Reshaping a nanobody against an ArsR family regulator

The target is an ArsR family transcriptional regulator from Sulfolobaceae, or possibly one domain of it. The site spans helices and the neighboring loops and strands, and it mixes hydrophobic side chains with polar and positively charged ones. The binder is a 120-residue nanobody whose three variable loops, CDR1, CDR2 and CDR3, make most of the contacts. Every structure and outcome here is a computed prediction, untested by experiment.

Target sequence: MTAKELLNPSILKILYILFKEGEINISKLAKETKLNYSTLLKYIEILEQKKLIEVIRGDRSKIIRLNYANPKVIILKNLFEELEDI

Starting nanobody: QVQLQESGGGLVQPGGSLRLSCAASGSIFRILEMGWYRQTPGNQRELVATINDFGAKDYADSLKGRFTISRENAENTVYLQMNSLKPEDTAIYYCKYIIEGASGDIVEYWGQGTQVTVSS

Residues are numbered sequentially along each chain, without an antibody numbering scheme. Each step makes one or more replacements in the baseline, the best design so far, and is compared with it.

1. F29S replaces the binder's Phe29, a CDR1 residue with no lasting target contact. In complex with the target, this is predicted to be a roughly affinity-neutral change. Serine makes no lasting contact either, which probably explains why the ring can go at little cost. The baseline keeps Phe29.

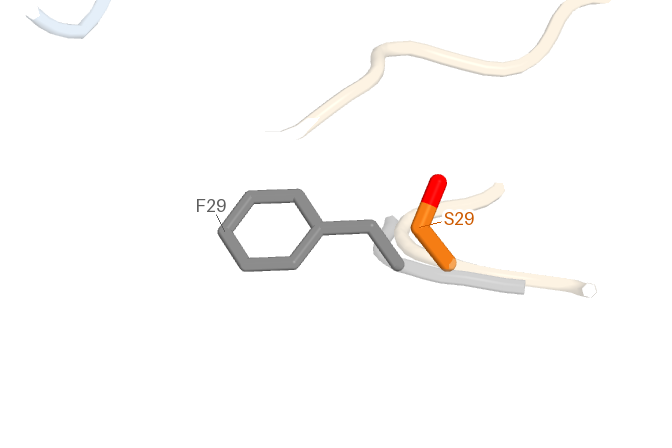
F29S, with no target residue near enough to draw; close-ups show the old side chain in gray, the new one in orange and target residues in blue. Dashes in these pictures mark polar contacts in a single prediction; the text goes by what most predictions agree on, which may be fewer bonds.

2. D53G, F54L and S103N come together. In CDR2, Asp53 lies against the target's Tyr37 and hydrogen-bonds to it, while Phe54 rests on the target's Ala30 and Lys31. In CDR3, the backbone of Ser103 bonds to the target's Arg57. Our calculations indicate that the trio strongly disfavors complex formation. No reliable binding pose emerges, and the set is dropped. Removing a carboxylate and an adjacent ring may strip CDR2 of its grip, though no single replacement can be blamed.

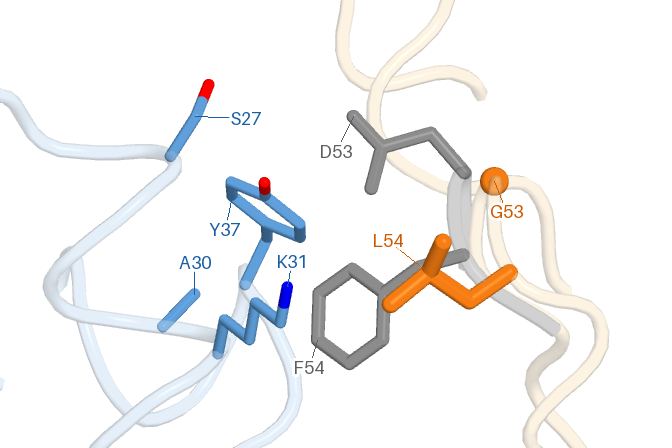
F54L and D53G beside the target's Ser27, Ala30, Lys31 and Tyr37.

3. L32K in CDR1 and N52T in CDR2 replace two residues that lean on the target's Tyr37. The variant's affinity is estimated to be lower than the baseline's. Both new side chains still meet that ring, with Lys32 adding a hydrogen bond to the target's Ser27 and Thr52 reaching its Asn36. However, the binder's Ile98 and Ile106 lose touch with the target's Leu41. That lost hydrophobic contact may outweigh the gains, and the baseline stands.

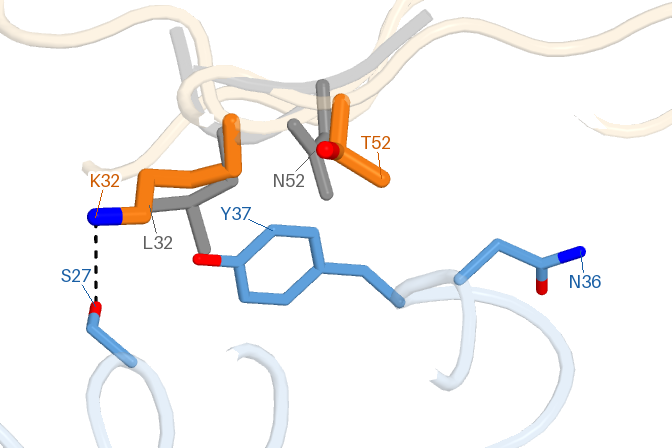
L32K and N52T with the target's Ser27, Asn36 and Tyr37.

4. I98L alters a CDR3 residue that nestles against the target's Tyr37, Ser38 and Leu41. It is modelled as an affinity-reducing change. Leucine keeps Tyr37 and Ser38 but misses Leu41. The two side chains are equal in size and branch at different carbons, so shape appears to matter here. Ile98 stays.

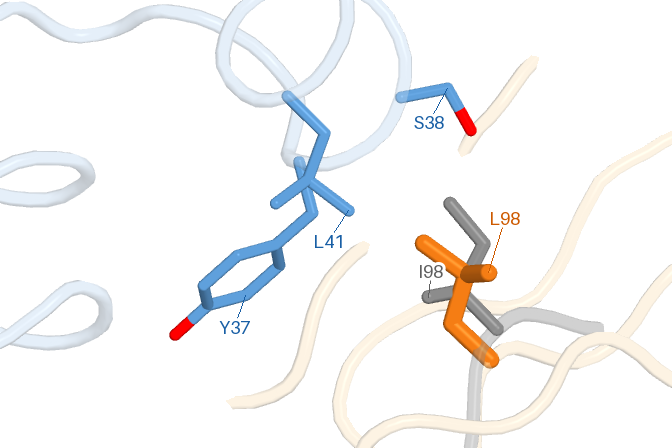
I98L next to the target's Tyr37, Ser38 and Leu41.

5. T50H and F54Q both fall in CDR2, where Thr50 grazes the target's Asn36 and Phe54 covers its Ala30 and Lys31. The calculations indicate that the pair heavily disfavors the complex. The variant cannot be placed with confidence and is discarded. Histidine may crowd the space near Asn36, or polar glutamine may be a poor substitute for a hydrophobic ring.

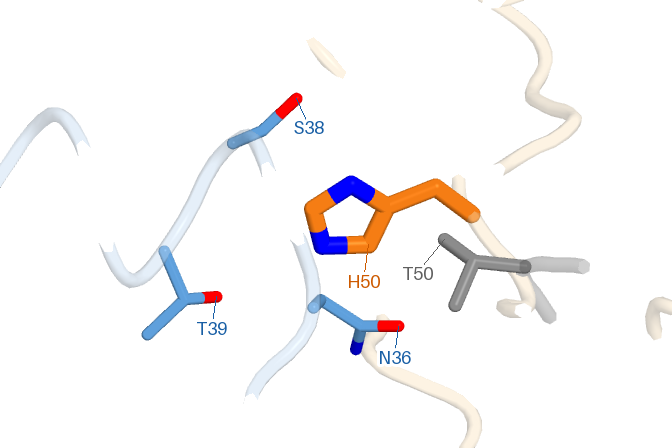
T50H near the target's Asn36, Ser38 and Thr39.

6. L32W, D53N and D58Y change the binder's Leu32 and Asp53, both in contact with the target's Tyr37, and its CDR2 residue Asp58, which hydrogen-bonds to the target's Asn36. Affinity is estimated to be far below the baseline's. With no trustworthy pose, the cause is uncertain, but two bulky rings and two lost negative charges could each upset the fit. None is kept.

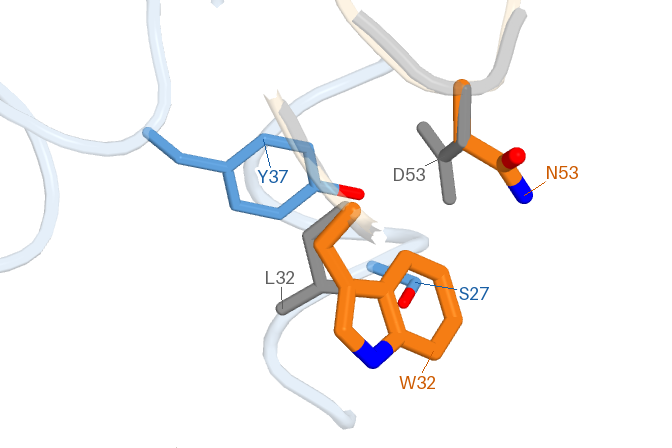
L32W and D53N, with the variant laid onto the earlier design's pose, beside the target's Ser27 and Tyr37.

7. F54D, E100L and G104S take the binder's Phe54 off the target's Ala30 and Lys31 and alter two CDR3 residues. Glu100 just brushes the target's Ser61, and Gly104 its Arg60 and Lys62. The combination is predicted to reduce affinity. Ser104 settles against the target's Arg60 and Ser61 and hydrogen-bonds to the backbone from Asp59 to Ser61, while Leu100 finds no steady partner. Asp54 only skims Lys31, and the neighboring Asp53 lets go of the target's Tyr37. The CDR3 gains seem unable to repay the CDR2 losses, so the baseline is unchanged.

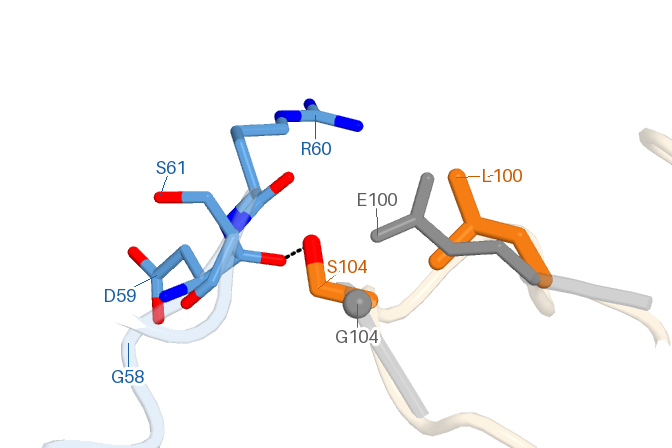
G104S and E100L by the target's Gly58, Asp59, Arg60 and Ser61.

8. D53V alone replaces the binder aspartate that touches and hydrogen-bonds to the target's Tyr37. Our calculations indicate that it strongly disfavors complex formation. No dependable pose remains. Valine cannot form that bond, but step 7 lost it too and still docked, so the missing charge or a strained loop may add to the damage. Asp53 stays, and this result suggests that replacing it also contributed in steps 2 and 6.

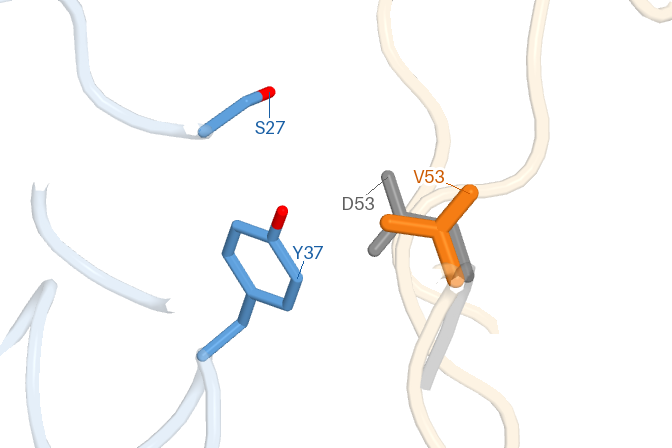
D53V, with the variant laid onto the earlier design's pose, near the target's Ser27 and Tyr37.

9. L32I, D58N and I98Q touch all three loops. Leu32 meets the target's Tyr37, Asp58 bonds to its Asn36, and Ile98 sits against its Tyr37, Ser38 and Leu41. The variant's estimated affinity is much lower than the baseline's. It has no convincing pose and is set aside. A polar amide at position 98, where even leucine falls short, is a plausible culprit, although the other replacements may share the blame.

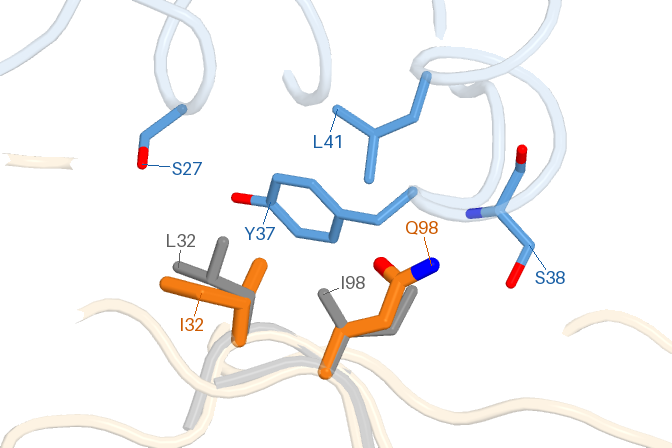
I98Q and L32I, with the variant laid onto the earlier design's pose, alongside the target's Ser27, Tyr37, Ser38 and Leu41.

10. L32K and I106Y replace the binder's Leu32, against the target's Tyr37, and its CDR3 residue Ile106, against the target's Ile26 and Leu41. Together they are predicted to enhance affinity. Lys32 stays on Tyr37 and hydrogen-bonds to the target's Ser27. Tyr106 keeps Ile26 and Leu41, extends to Tyr37 and also bonds to Ser27. Both side chains pair a nonpolar body with a polar tip, which seems to suit a hydrophobic patch bordered by a serine. Unlike in step 3, Leu41 remains covered. The pair enters the baseline, with the credit undivided.

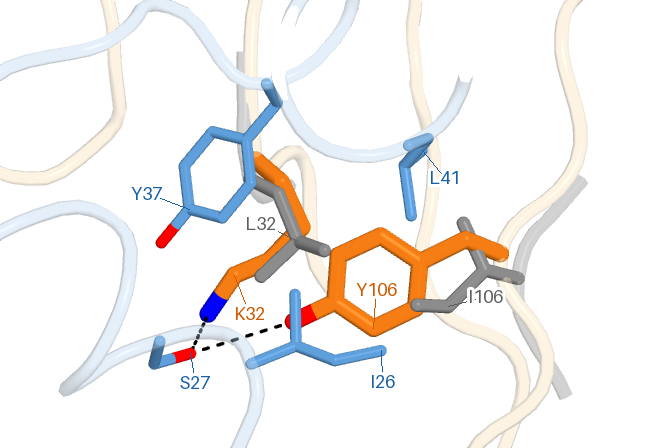
I106Y and L32K among the target's Ile26, Ser27, Tyr37 and Leu41.

11. Y106W enlarges the binder ring that spans the target's Ile26, Tyr37 and Leu41 and bonds to its Ser27. The calculations indicate that this disfavors complex formation. Tryptophan retains Ile26 and Tyr37 but gives up Leu41 and Ser27. The binder's Lys32 also loses its bond to Ser27, while Thr50 gains contact with the target's Asn36. The wider ring, lacking a hydroxyl, probably fits less well, and Tyr106 stays.

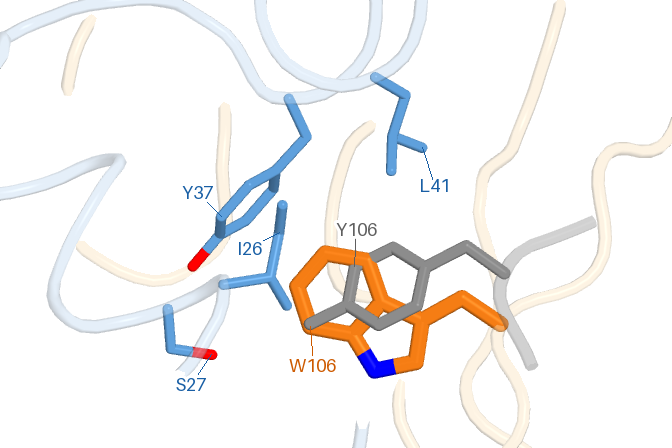
Y106W with the target's Ile26, Ser27, Tyr37 and Leu41.

12. T50S, F54L and D105L are tried together. In this baseline, Thr50 grazes the target's Asn36, Phe54 lies over its Ala30, Lys31 and Tyr37, and Asp105 in CDR3 forms a salt bridge with its Lys62. Affinity is estimated to be far lower than the baseline's. No credible pose is found, and the set is rejected. Losing the flat ring, the charge pair or both could account for it.

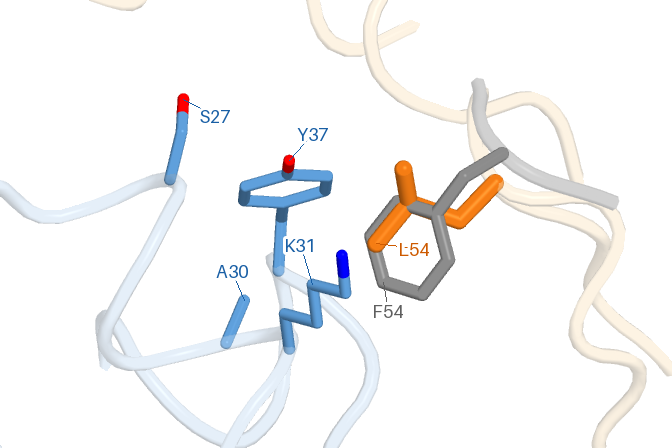
F54L beside the target's Ser27, Ala30, Lys31 and Tyr37.

13. T50S alone removes a methyl group from the binder residue that grazes the target's Asn36. The change is predicted to be about affinity-neutral. Serine makes the same faint contact, so the methyl seems to matter little, and step 12's result more likely stems from F54L, D105L or both. The baseline keeps Thr50.

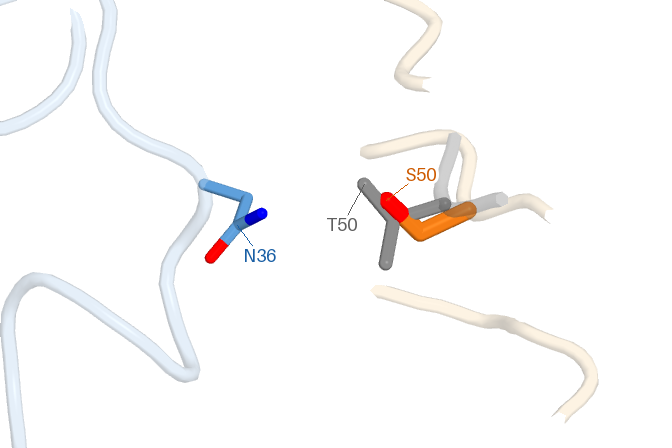
T50S near the target's Asn36.

14. K96Y and S103K alter CDR3, where Lys96 hydrogen-bonds to the target's Ser38 and Ser103 currently has no lasting contact. Our calculations indicate that the pair strongly disfavors the complex. Tyr96 hardly reaches Ser38, the binder's own framework Tyr37 loses its hydrogen bond to that serine, and Lys103 finds no partner. A rigid ring may disrupt the bonding around Ser38, though extra positive charge near the target's basic residues could also hurt. Neither is kept.

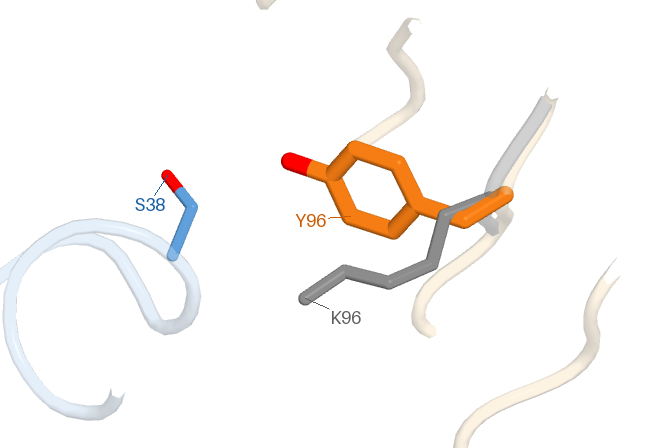
K96Y by the target's Ser38, with the old binder laid onto the new pose.

15. N52T alone replaces the CDR2 asparagine that leans on the target's Tyr37. The variant's affinity is estimated to be higher than the baseline's. Threonine touches both Tyr37 and Asn36 of the target, perhaps because its compact, branched shape fits between them. It made the same contacts in step 3, where it came with Lys32 but without Tyr106, so its value appears to depend on the surrounding interface. Thr52 joins the baseline.

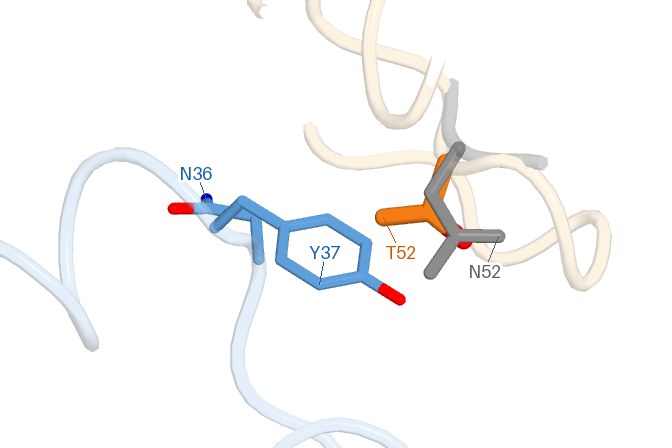
N52T against the target's Asn36 and Tyr37.

16. R30S, A56L and A102D make one replacement per loop. In this baseline, Arg30 in CDR1 and Ala56 in CDR2 have no steady target contact, and Ala102 in CDR3 brushes the target's Arg60. The set is predicted to enhance affinity. Leu56 reaches the target's loop residues Lys34 and Leu35, while Ser30 stays clear and Asp102 still only brushes Arg60. The added hydrophobic contact is the most visible explanation, but a more negative binder may also suit this basic site, and none was tested alone. All three are carried forward.

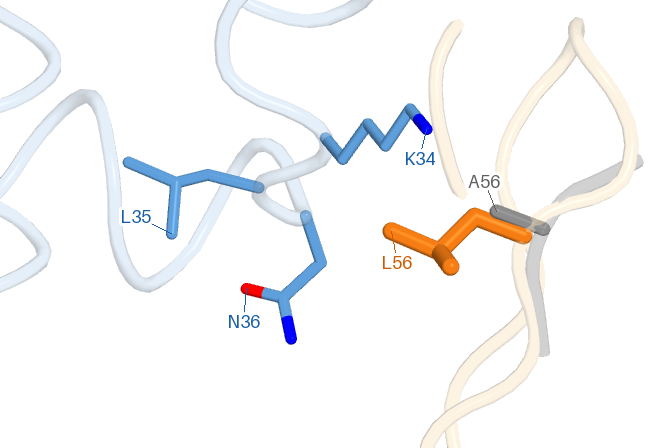
A56L with the target's Lys34, Leu35 and Asn36.

The best design overall carries R30S, L32K, N52T, A56L, A102D and I106Y. It has a confidently modelled interface and is predicted to bind far better than the starting nanobody.

Final nanobody: QVQLQESGGGLVQPGGSLRLSCAASGSIFSIKEMGWYRQTPGNQRELVATITDFGLKDYADSLKGRFTISRENAENTVYLQMNSLKPEDTAIYYCKYIIEGDSGDYVEYWGQGTQVTVSS

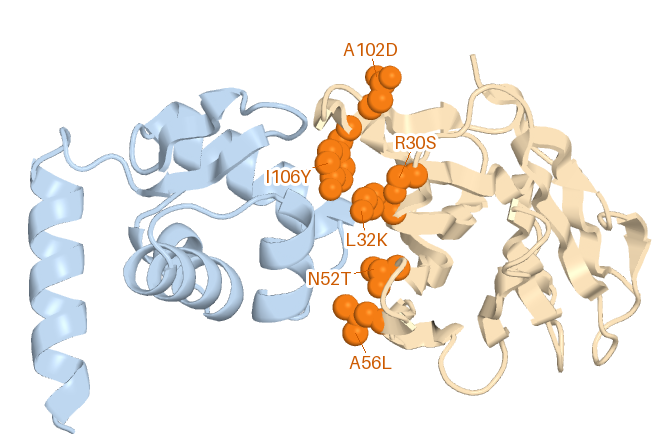
The whole final complex, with the target in pale blue, the binder in pale orange and side chains that differ from the start as orange spheres.

What the predictions favor is a close fit around the target's Tyr37, which the binder's Lys32, Glu33, Thr52, Asp53, Phe54, Ile98 and Tyr106 all touch. Isoleucine at 98 and tyrosine at 106 also cover the target's Leu41, with the tyrosine extending to Ile26. In CDR2, the models favor aspartate at 53, a small branched residue at 52 and probably an aromatic ring at 54. Leucine at 56 may help by reaching the target's Lys34 and Leu35.

Polar partners complete the modelled interface. The binder's Lys32 bonds to the target's Ser27, Asp58 to Asn36, and Glu33 and Lys96 to Ser38, although Glu33 was never varied. The backbone of Ser103 bonds to the target's Arg57, and Asp105 pairs with Arg57 and Lys62. Binder positions 29 and 50 tolerate serine.

The predictions argue against valine at 53, leucine at 98 and tryptophan at 106, each tested alone. Less directly, they warn against giving up Phe54, Asp58, Lys96 or Asp105, and against new edge contacts that come at the expense of the target's Tyr37 or Leu41.